# Designing a minibinder against 7,8-dihydroneopterin aldolase

The target is 7,8-dihydroneopterin aldolase from Bradymonadales, an enzyme of folate biosynthesis. The site takes in a strand, a short helix and nearby loops. The binder is an 87-residue miniprotein that meets this surface with its first two helices.

The target sequence, which may be one domain of the protein: MMFIFVEKLEFIGSHGFYEVERREGRRFQVDLKVHLGELLAVRDDKLEHTLDYRSLAEIIVAVGTGESYKLVERMGDEILTRVFDQHSAVLSADLTIRKFATEVPGDPECVGIQMQRKRPTI

The starting binder: GLRGMTDRQLVDVLFELLRQIHQAISKGAITKEEFNAINAESIRRVKSRRATKAEKVAVLESLQALIAELRAKARRIARARGLSPDQ

In silico complex, binder last:
């Protein structure tokens, strides 16, 4: 059993329920961990026989700096959808998205979501 | 100043400056595509483990200059819109 991950990937994105958040932008931080079955690359040291974590980072950045979402959950859904569509070897994924400088009472350091998705069994 | 900051403080300044540049999108002074390129390149350079503090500071100073330029451009755009409503 093997996991591949990206942690603390950061960008300015145009996401938030309030229009001011979308107009001003916010700092986002993303952790993504994907579960893979046993990989041939463990035995043969070949990059093409594993999932390249650069492709995970590219998906996160493309979604995070792309289309504006009102709900962070919608951004998370798009990230996970692309991960599963582009990487058939992914069995499950754990995603954390944090948003900083929020319009939330008490001025928390950040707010966010955690999502888990499993590939449906046949 | 910036030269007296820790690496952590410089990253925080980076994201605040990028937020200010992002605000220029809605004012028409910069496109989202142009912002995304600046966003990606600036993060790469300031977070680089190989970059010196002087190089990181230079990136941040260039973003400060860009903010000033974009604000001036936004004011010109706003004046042009205010001068053309008679059509």
């Amino acid at each position: 059993m093997m996991f591949i991950f990206v942690e603390k990937l950061e960008f300015i994105g145009s996401h938030g329920f309030y229009e001011v958040e979308r107009r001003e932008g916010r700092r986002f931080q993303v952790d993504l961990k994907v579960h893979l079955g046993e990989l041939l690359a463990v035995r043969d040291d070949k990059l093409e026989h594993t999932l390249d974590y650069r492709s995970l980072a590219e998906i996160i950045v493309a979604v995070g700096t792309g289309e504006s979402y009102k709900l962070v959950e919608r951004m998370g859904d798009e990230i996970l959808t692309r991960v599963f569509d582009q990487h058939s070897a992914v069995l499950s994924a754990d995603l954390t998205i944090r948003k900083f400088a929020t319009e939330v009472p008490g001025d928390p350091e950040c707010v966010g979501i955690q999502m888990q998705r499993k590939r449906p069994t046949i | 100043g910036l030269r007296g900051m820790t690496d952590r403080q410089l990253v925080d300044v980076l994201f605040e400056l990028l937020r200010q540049i992002h605000q220029a999108i809605s004012k028409g002074a910069i496109t989202k595509e142009e912002f995304n390129a600046i966003n990606a390149e600036s993060i790469r350079r300031v977070k680089s483990r190989r970059a010196t503090k002087a190089e990181k500071v230079a990136v941040l100073e260039s973003l400060q200059a860009l903010i000033a330029e974009l604000r001036a451009k936004a004011r010109r755009i706003a004046r042009a819109r205010g001068l053309s409503p008679d059509q």

On the target, the site runs from Glu10, Phe11 and Ile12 through Ser14 to the mostly charged stretch from Arg22 to Arg27, with Thr65 and Gly66 alongside. Each mutant is compared with the incumbent, the best design so far. All structures and all gains or losses in binding are computational predictions, with no measurement to confirm them.

## Phenylalanine 15 to methionine

Changing phenylalanine 15 to methionine in the binder's first helix is expected to hurt. Both side chains rest against the target's Glu10, Phe11, Ile12 and Arg27, but binder Leu18 loses its contact with Ile12. A flexible chain may fill this spot less snugly than a flat ring. Phe15 stays.

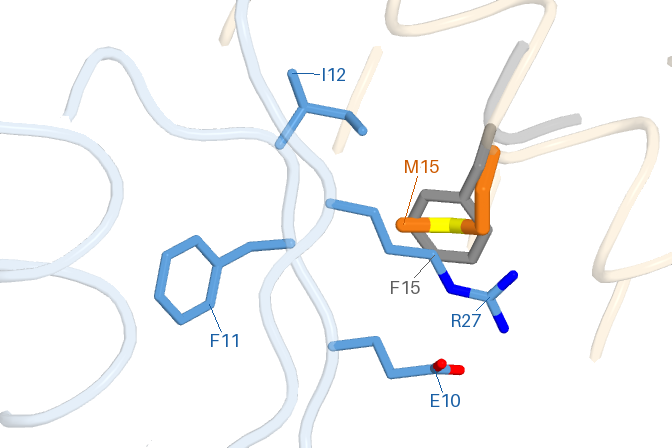
Phenylalanine 15 to methionine beside Glu10, Phe11, Ile12 and Arg27, with the old side chain gray, the new one orange and target residues blue. The close-ups each come from a single predicted structure, whose polar contacts are dashed; some don't hold up in repeat predictions, and the text doesn't count them.

## Phenylalanine 35 to tyrosine

In the second helix, phenylalanine 35 to tyrosine is also expected to hurt. Phenylalanine sits against the target's Ile12, whereas tyrosine only grazes it. Binder Leu18 loses Ile12 too, and binder His22 loses hydrogen bonds to the backbone of target Arg23 and Glu24, although binder Lys32 gains one to the backbone of target Thr65. The added hydroxyl probably fits poorly in this nonpolar spot, and the incumbent stands.

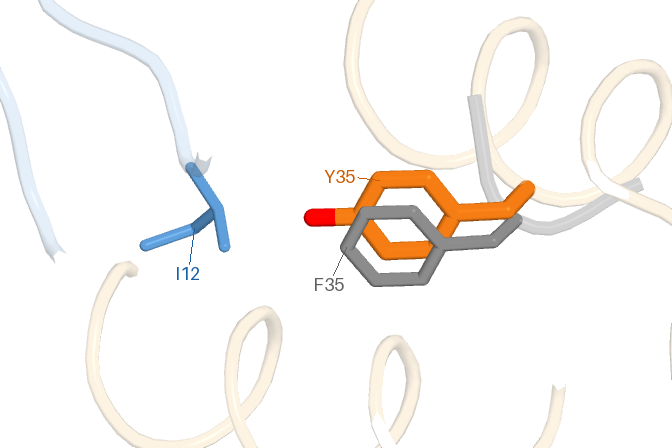
Phenylalanine 35 to tyrosine, next to the target's Ile12.

## Asparagine 39 to leucine

Replacing asparagine 39 with leucine, also in the second helix, is expected to help. Asparagine hydrogen-bonds to the backbone of the target's Ile12, while leucine gives up that bond and nestles against the residue instead. Covering more of this hydrophobic surface seems worth the trade, even though binder Leu18 loses its own contact there. The mutant becomes the incumbent.

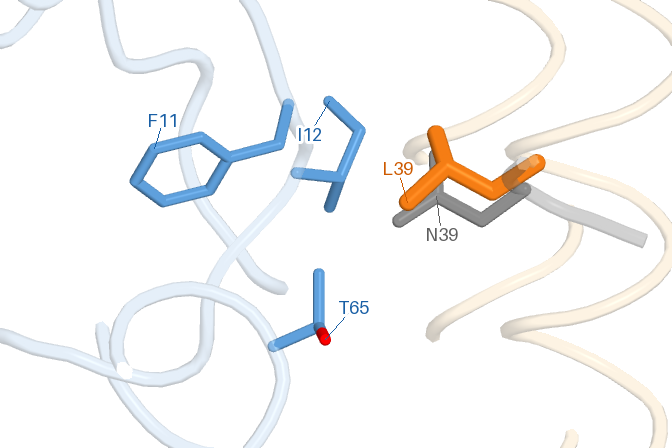
Asparagine 39 to leucine, with target Phe11, Ile12 and Thr65.

## Leucine 18 to glutamate

Leucine 18 to glutamate, in the first helix, is expected to hurt badly. The incumbent's leucine only brushes the target's Ile12, yet the mutant cannot be placed reliably on the target. A charge may be costly so near a hydrophobic patch, or leucine may support the binder's own fold. Leu18 is retained.

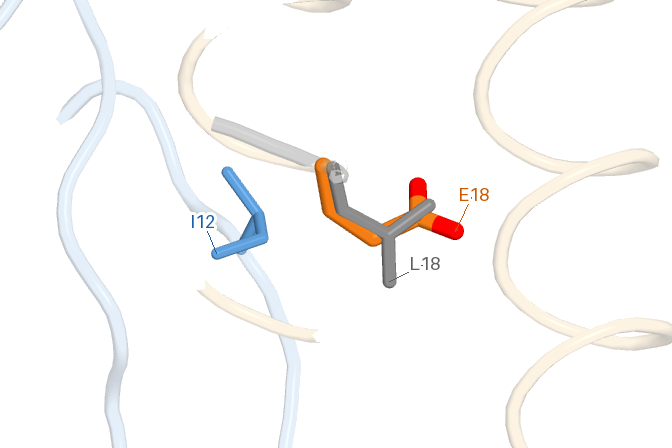
Leucine 18 to glutamate near target Ile12, with the mutant laid onto the earlier design's pose.

## Phenylalanine 15 to lysine

Swapping phenylalanine 15 for lysine is expected to hurt severely. The ring covers the target's Glu10, Phe11, Ile12 and Arg27, and with lysine the prediction finds no dependable binding arrangement. Although Glu10 might seem a good partner, the positive charge would also lie near hydrophobic residues and Arg27, which probably outweighs any attraction. The incumbent is unchanged.

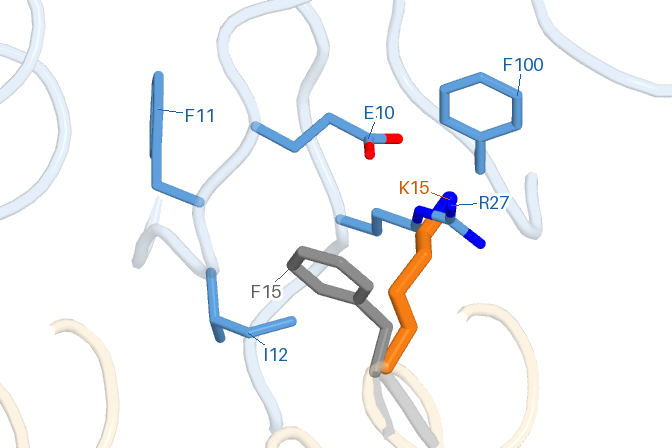
Phenylalanine 15 to lysine, laid onto the earlier design's pose, with target Glu10, Phe11, Ile12, Arg27 and Phe100.

## Lysine 32 to asparagine

Lysine 32 to asparagine, in the second helix, is expected to hurt. Lysine lies against the target's Gly66 and hydrogen-bonds to its backbone, while the shorter asparagine makes only a glancing contact with target Thr65. Asparagine seems a poor fit here, though the lost bond need not be the reason. Lys32 stays.

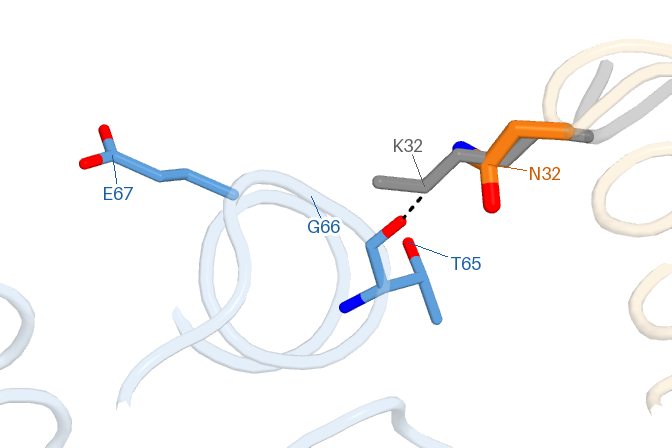
Lysine 32 to asparagine, beside target Thr65, Gly66 and Glu67.

## Histidine 22 to phenylalanine

Turning histidine 22 into phenylalanine, in the first helix, is expected to help. Histidine touches the target's Ile12, Glu24 and Gly25, and hydrogen-bonds to Ser14 and the backbone of Arg23 and Glu24. Phenylalanine forms none of those bonds but lies against Ile12, Ser14, Glu24 and Gly25.

Elsewhere, binder Lys32 gains a hydrogen bond to the target's Thr65 backbone as binder Asn36 loses one, and binder Ser26 parts from target Arg23. Polar groups must shed water to bond across an interface, so a nonpolar ring of similar shape may simply be cheaper to bury. Phe22 joins Leu39 in the incumbent.

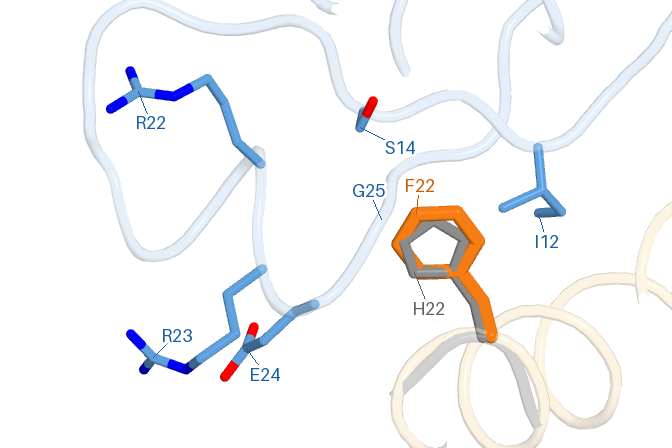
Histidine 22 to phenylalanine, among target Ile12, Ser14 and Arg22 through Gly25.

## Leucine 39 to glutamine

Leucine 39 to glutamine is expected to help as well. In the incumbent, leucine touches the target's Phe11 and Ile12. Glutamine keeps both contacts and adds a hydrogen bond to the Ile12 backbone. Binder Ser26 and Asn36 recover their contacts, while binder Lys32 loses its bond to target Thr65 and its close fit against Gly66.

Glutamine's longer, unbranched chain may settle better along the strand, and the bond's share of the gain is unclear. Gln39 is carried forward with Phe22.

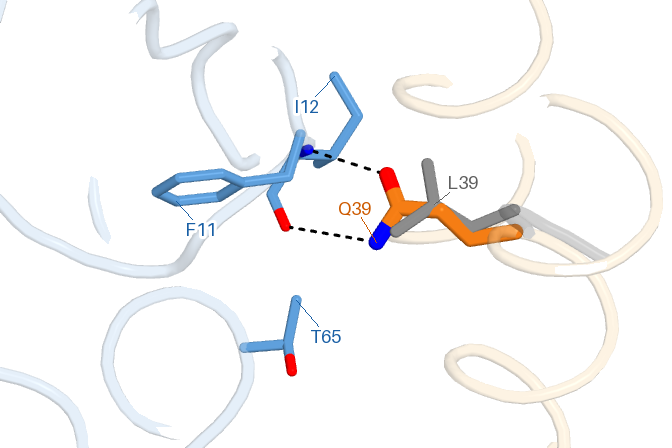
Leucine 39 to glutamine, with target Phe11, Ile12 and Thr65.

## Phenylalanine 15 to asparagine

Changing phenylalanine 15 to asparagine is expected to hurt greatly. Asparagine hydrogen-bonds to the target's Glu10 and still touches Arg27, but abandons Phe11 and Ile12. The salt bridges from binder Asp12 to target Arg27 and from binder Arg19 to target Glu24 also vanish. Binder Phe22 and Lys32 pick up contacts with target glycines, apparently too little to replace the hydrophobic cover. The incumbent holds.

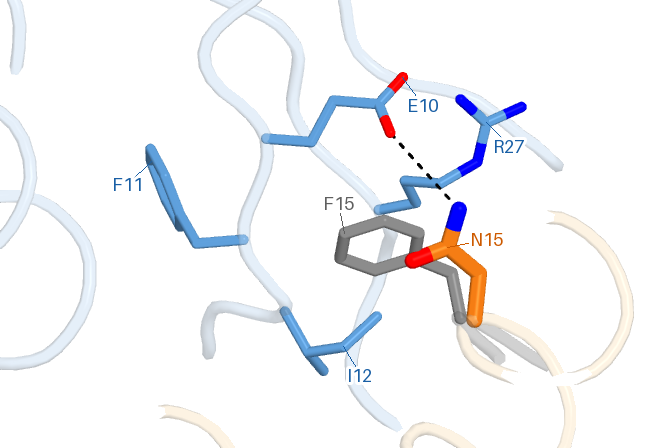
Phenylalanine 15 to asparagine, facing target Glu10, Phe11, Ile12 and Arg27.

## Phenylalanine 15 to methionine, with Phe22 and Gln39

On this incumbent, phenylalanine 15 to methionine is expected to make little difference. Methionine again preserves the ring's contacts with the target's Glu10, Phe11, Ile12 and Arg27. Binder Arg19 loses its salt bridge to target Glu24, and binder Lys32 settles against target Gly66. The same substitution was expected to hurt the starting design, so the revised interface may be more forgiving. With no gain, Phe15 remains.

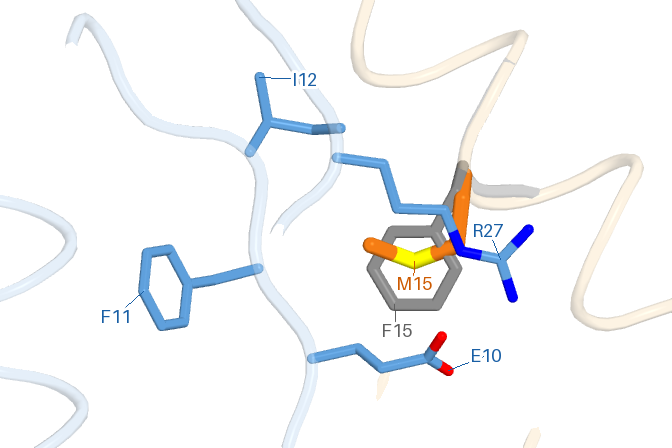
Phenylalanine 15 to methionine in the updated binder, with target Glu10, Phe11, Ile12 and Arg27.

## Arginine 45 to glutamine

Arginine 45 to glutamine, in the second helix, is expected to be neutral. Neither side chain makes lasting contact with the target, which probably explains why removing the charge matters so little. The substitution is not kept.

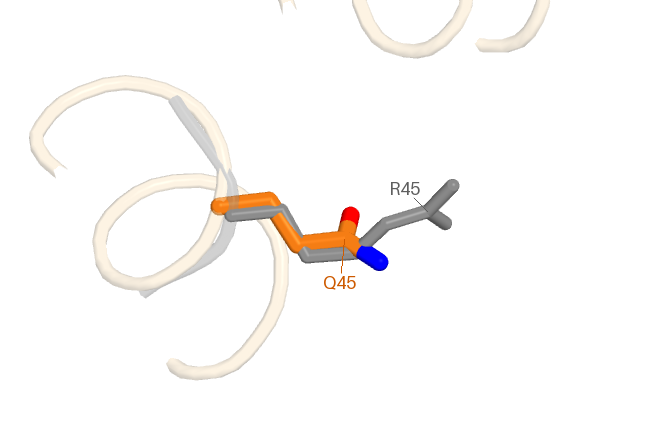
Arginine 45 to glutamine, with no target residue close enough to draw.

## Lysine 47 to asparagine

Predicted binding hardly moves when lysine 47 becomes asparagine. From the second helix, lysine forms a salt bridge with the target's Glu10, while asparagine has no steady partner on the target. Water competes well for exposed charges, which may be why this pair is worth little. The incumbent keeps Lys47.

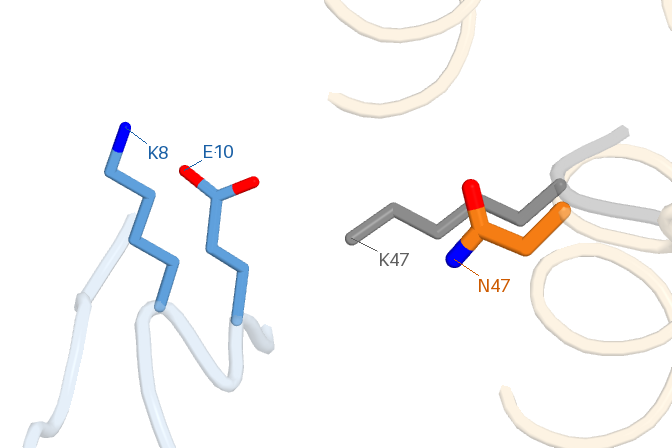
Lysine 47 to asparagine, near target Lys8 and Glu10.

## Glutamine 39 to methionine

Glutamine 39 to methionine is expected neither to help nor to hurt. Methionine holds on to the target's Phe11 and Ile12 without the backbone hydrogen bond, and binder Ser26 slips away from target Arg23. The bond therefore looks optional. What glutamine and methionine share is a long, unbranched shape, which may be what this position rewards. Gln39 stays.

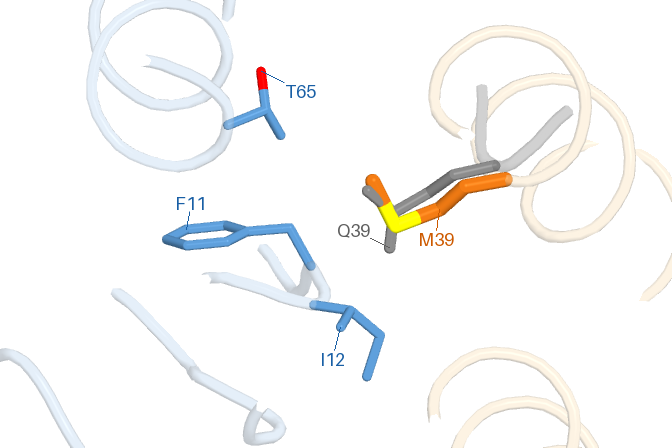
Glutamine 39 to methionine, with target Phe11, Ile12 and Thr65.

## Arginine 19 to histidine

In the first helix, arginine 19 to histidine is expected to hurt. Arginine forms a salt bridge with the target's Glu24 and rests on Gly25, despite lying near the like charge of Arg26. Histidine keeps the Gly25 contact and hydrogen-bonds to the backbone of Glu24 and Gly25, while binder Lys32 gains contact with target Gly66.

Arginine's reach and charge seem to suit this spot better. The salt bridge may not be the whole explanation, since the second Met15 mutant loses it at no apparent cost. Arg19 is retained.

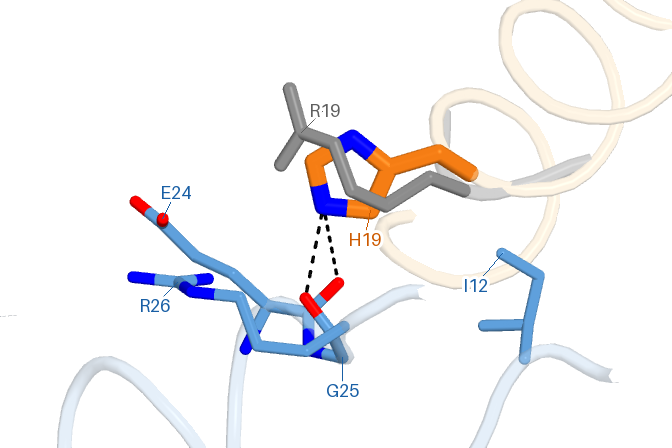
Arginine 19 to histidine, beside target Ile12, Glu24, Gly25 and Arg26.

## Arginine 8 to histidine

No real change is expected from arginine 8 to histidine. This first-helix position has no persistent contact with the target in either form, so there is probably little to gain or lose. The incumbent carries on.

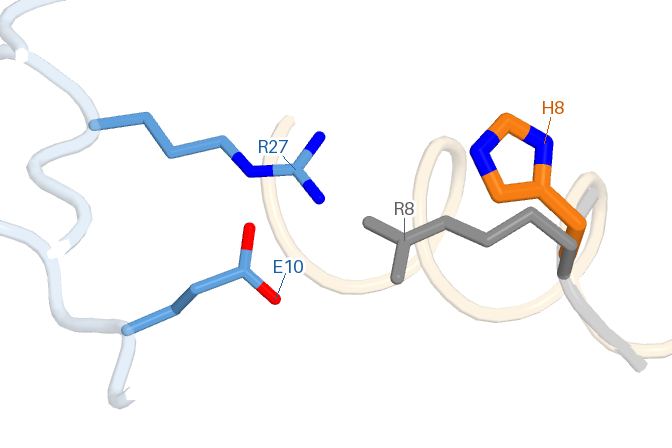
Arginine 8 to histidine, with target Glu10 and Arg27.

## Phenylalanine 15 to glutamine

Phenylalanine 15 to glutamine is expected to hurt a great deal. Glutamine keeps the ring's contact with the target's Arg27 but loses Glu10, Phe11 and Ile12, and binder Lys47 loses its salt bridge to Glu10. Glutamine is close to methionine in size yet fares far worse, suggesting that this position needs nonpolar character. Phe15 stays.

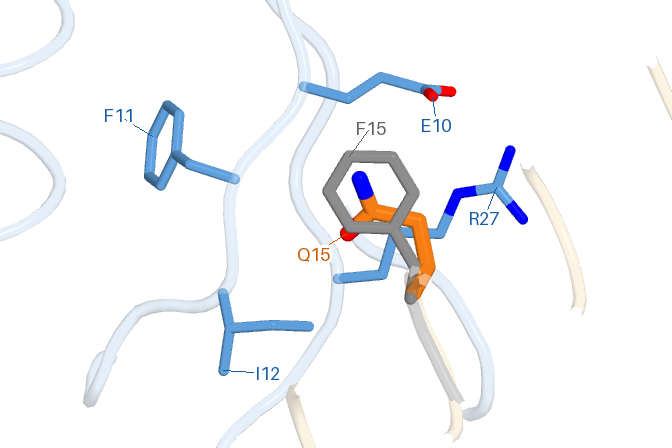
Phenylalanine 15 to glutamine, facing target Glu10, Phe11, Ile12 and Arg27.

## Serine 26 to aspartate

Replacing serine 26 with aspartate in the first helix is expected to leave binding about the same. Both residues touch the target's Arg23, and the new negative charge forms no salt bridge with it. Placing opposite charges side by side is apparently not enough, and Ser26 remains.

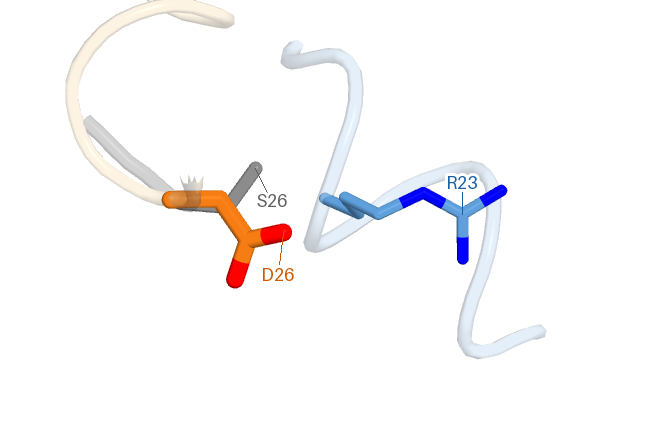
Serine 26 to aspartate, next to target Arg23.

## Aspartate 12 to asparagine

Aspartate 12 to asparagine, in the first helix, is expected to have little effect. The salt bridge to the target's Arg27 becomes a hydrogen bond to the same residue. A neutral polar partner seems to serve about as well as a charged one. The incumbent keeps Asp12.

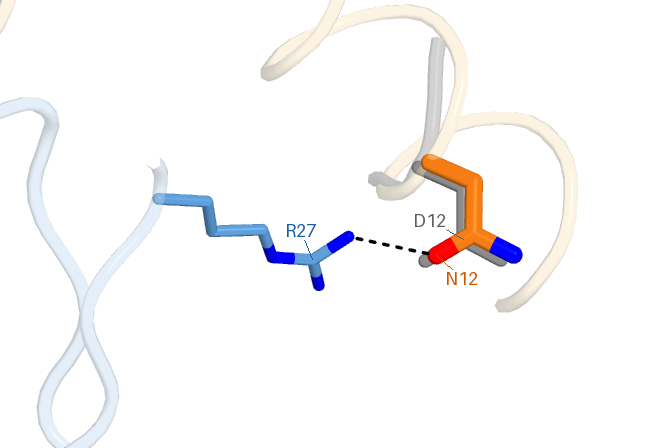
Aspartate 12 to asparagine, next to target Arg27.

## Lysine 32 to proline

Lysine 32 to proline is expected to be roughly neutral. Lysine's hydrogen bond to the target's Gly66 backbone disappears, and proline makes no sustained target contact. Asparagine also lost that bond and was expected to hurt, though in an earlier incumbent, and the contacts do not explain the difference. Proline is often tolerated near the start of a helix, which may apply here. Lys32 stays.

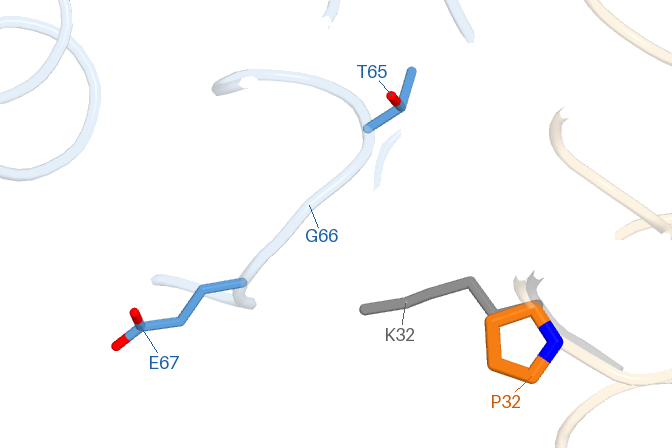
Lysine 32 to proline, beside target Thr65, Gly66 and Glu67.

## The resulting design

The best design overall carries two substitutions, histidine 22 to phenylalanine and asparagine 39 to glutamine, the latter reached by way of leucine. It is expected to bind far better than the starting design, and its interface is predicted with confidence.

Its sequence: GLRGMTDRQLVDVLFELLRQIFQAISKGAITKEEFNAIQAESIRRVKSRRATKAEKVAVLESLQALIAELRAKARRIARARGLSPDQ

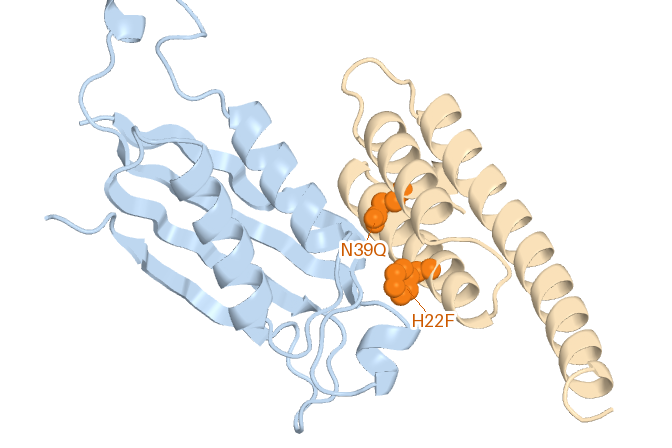
The whole final complex, with the target pale blue, the binder pale orange and the side chains that differ from the start as orange spheres.

## What this target wants from a binder

The predictions favor close, largely nonpolar cover around the target's Ile12, supplied by binder positions 15, 22, 35 and 39. Position 15 needs a large hydrophobic side chain, with phenylalanine the safest and methionine tolerated in the improved design. Phenylalanine also does better than histidine at 22 and tyrosine at 35. Position 39 favors a long, unbranched side chain, glutamine or methionine, lying against the target's Phe11 and Ile12.

Around that center, the predictions favor keeping binder Leu18, and Arg19 opposite the target's Glu24. Binder positions 8, 12, 26, 45 and 47 each tolerate the one substitution tried, and position 32 accepts proline, though asparagine fares poorly in an earlier design. Above all, the predictions argue against polar or charged side chains at 15, a negative charge at 18, and giving up hydrophobic contact near the target's Ile12 to gain a hydrogen bond.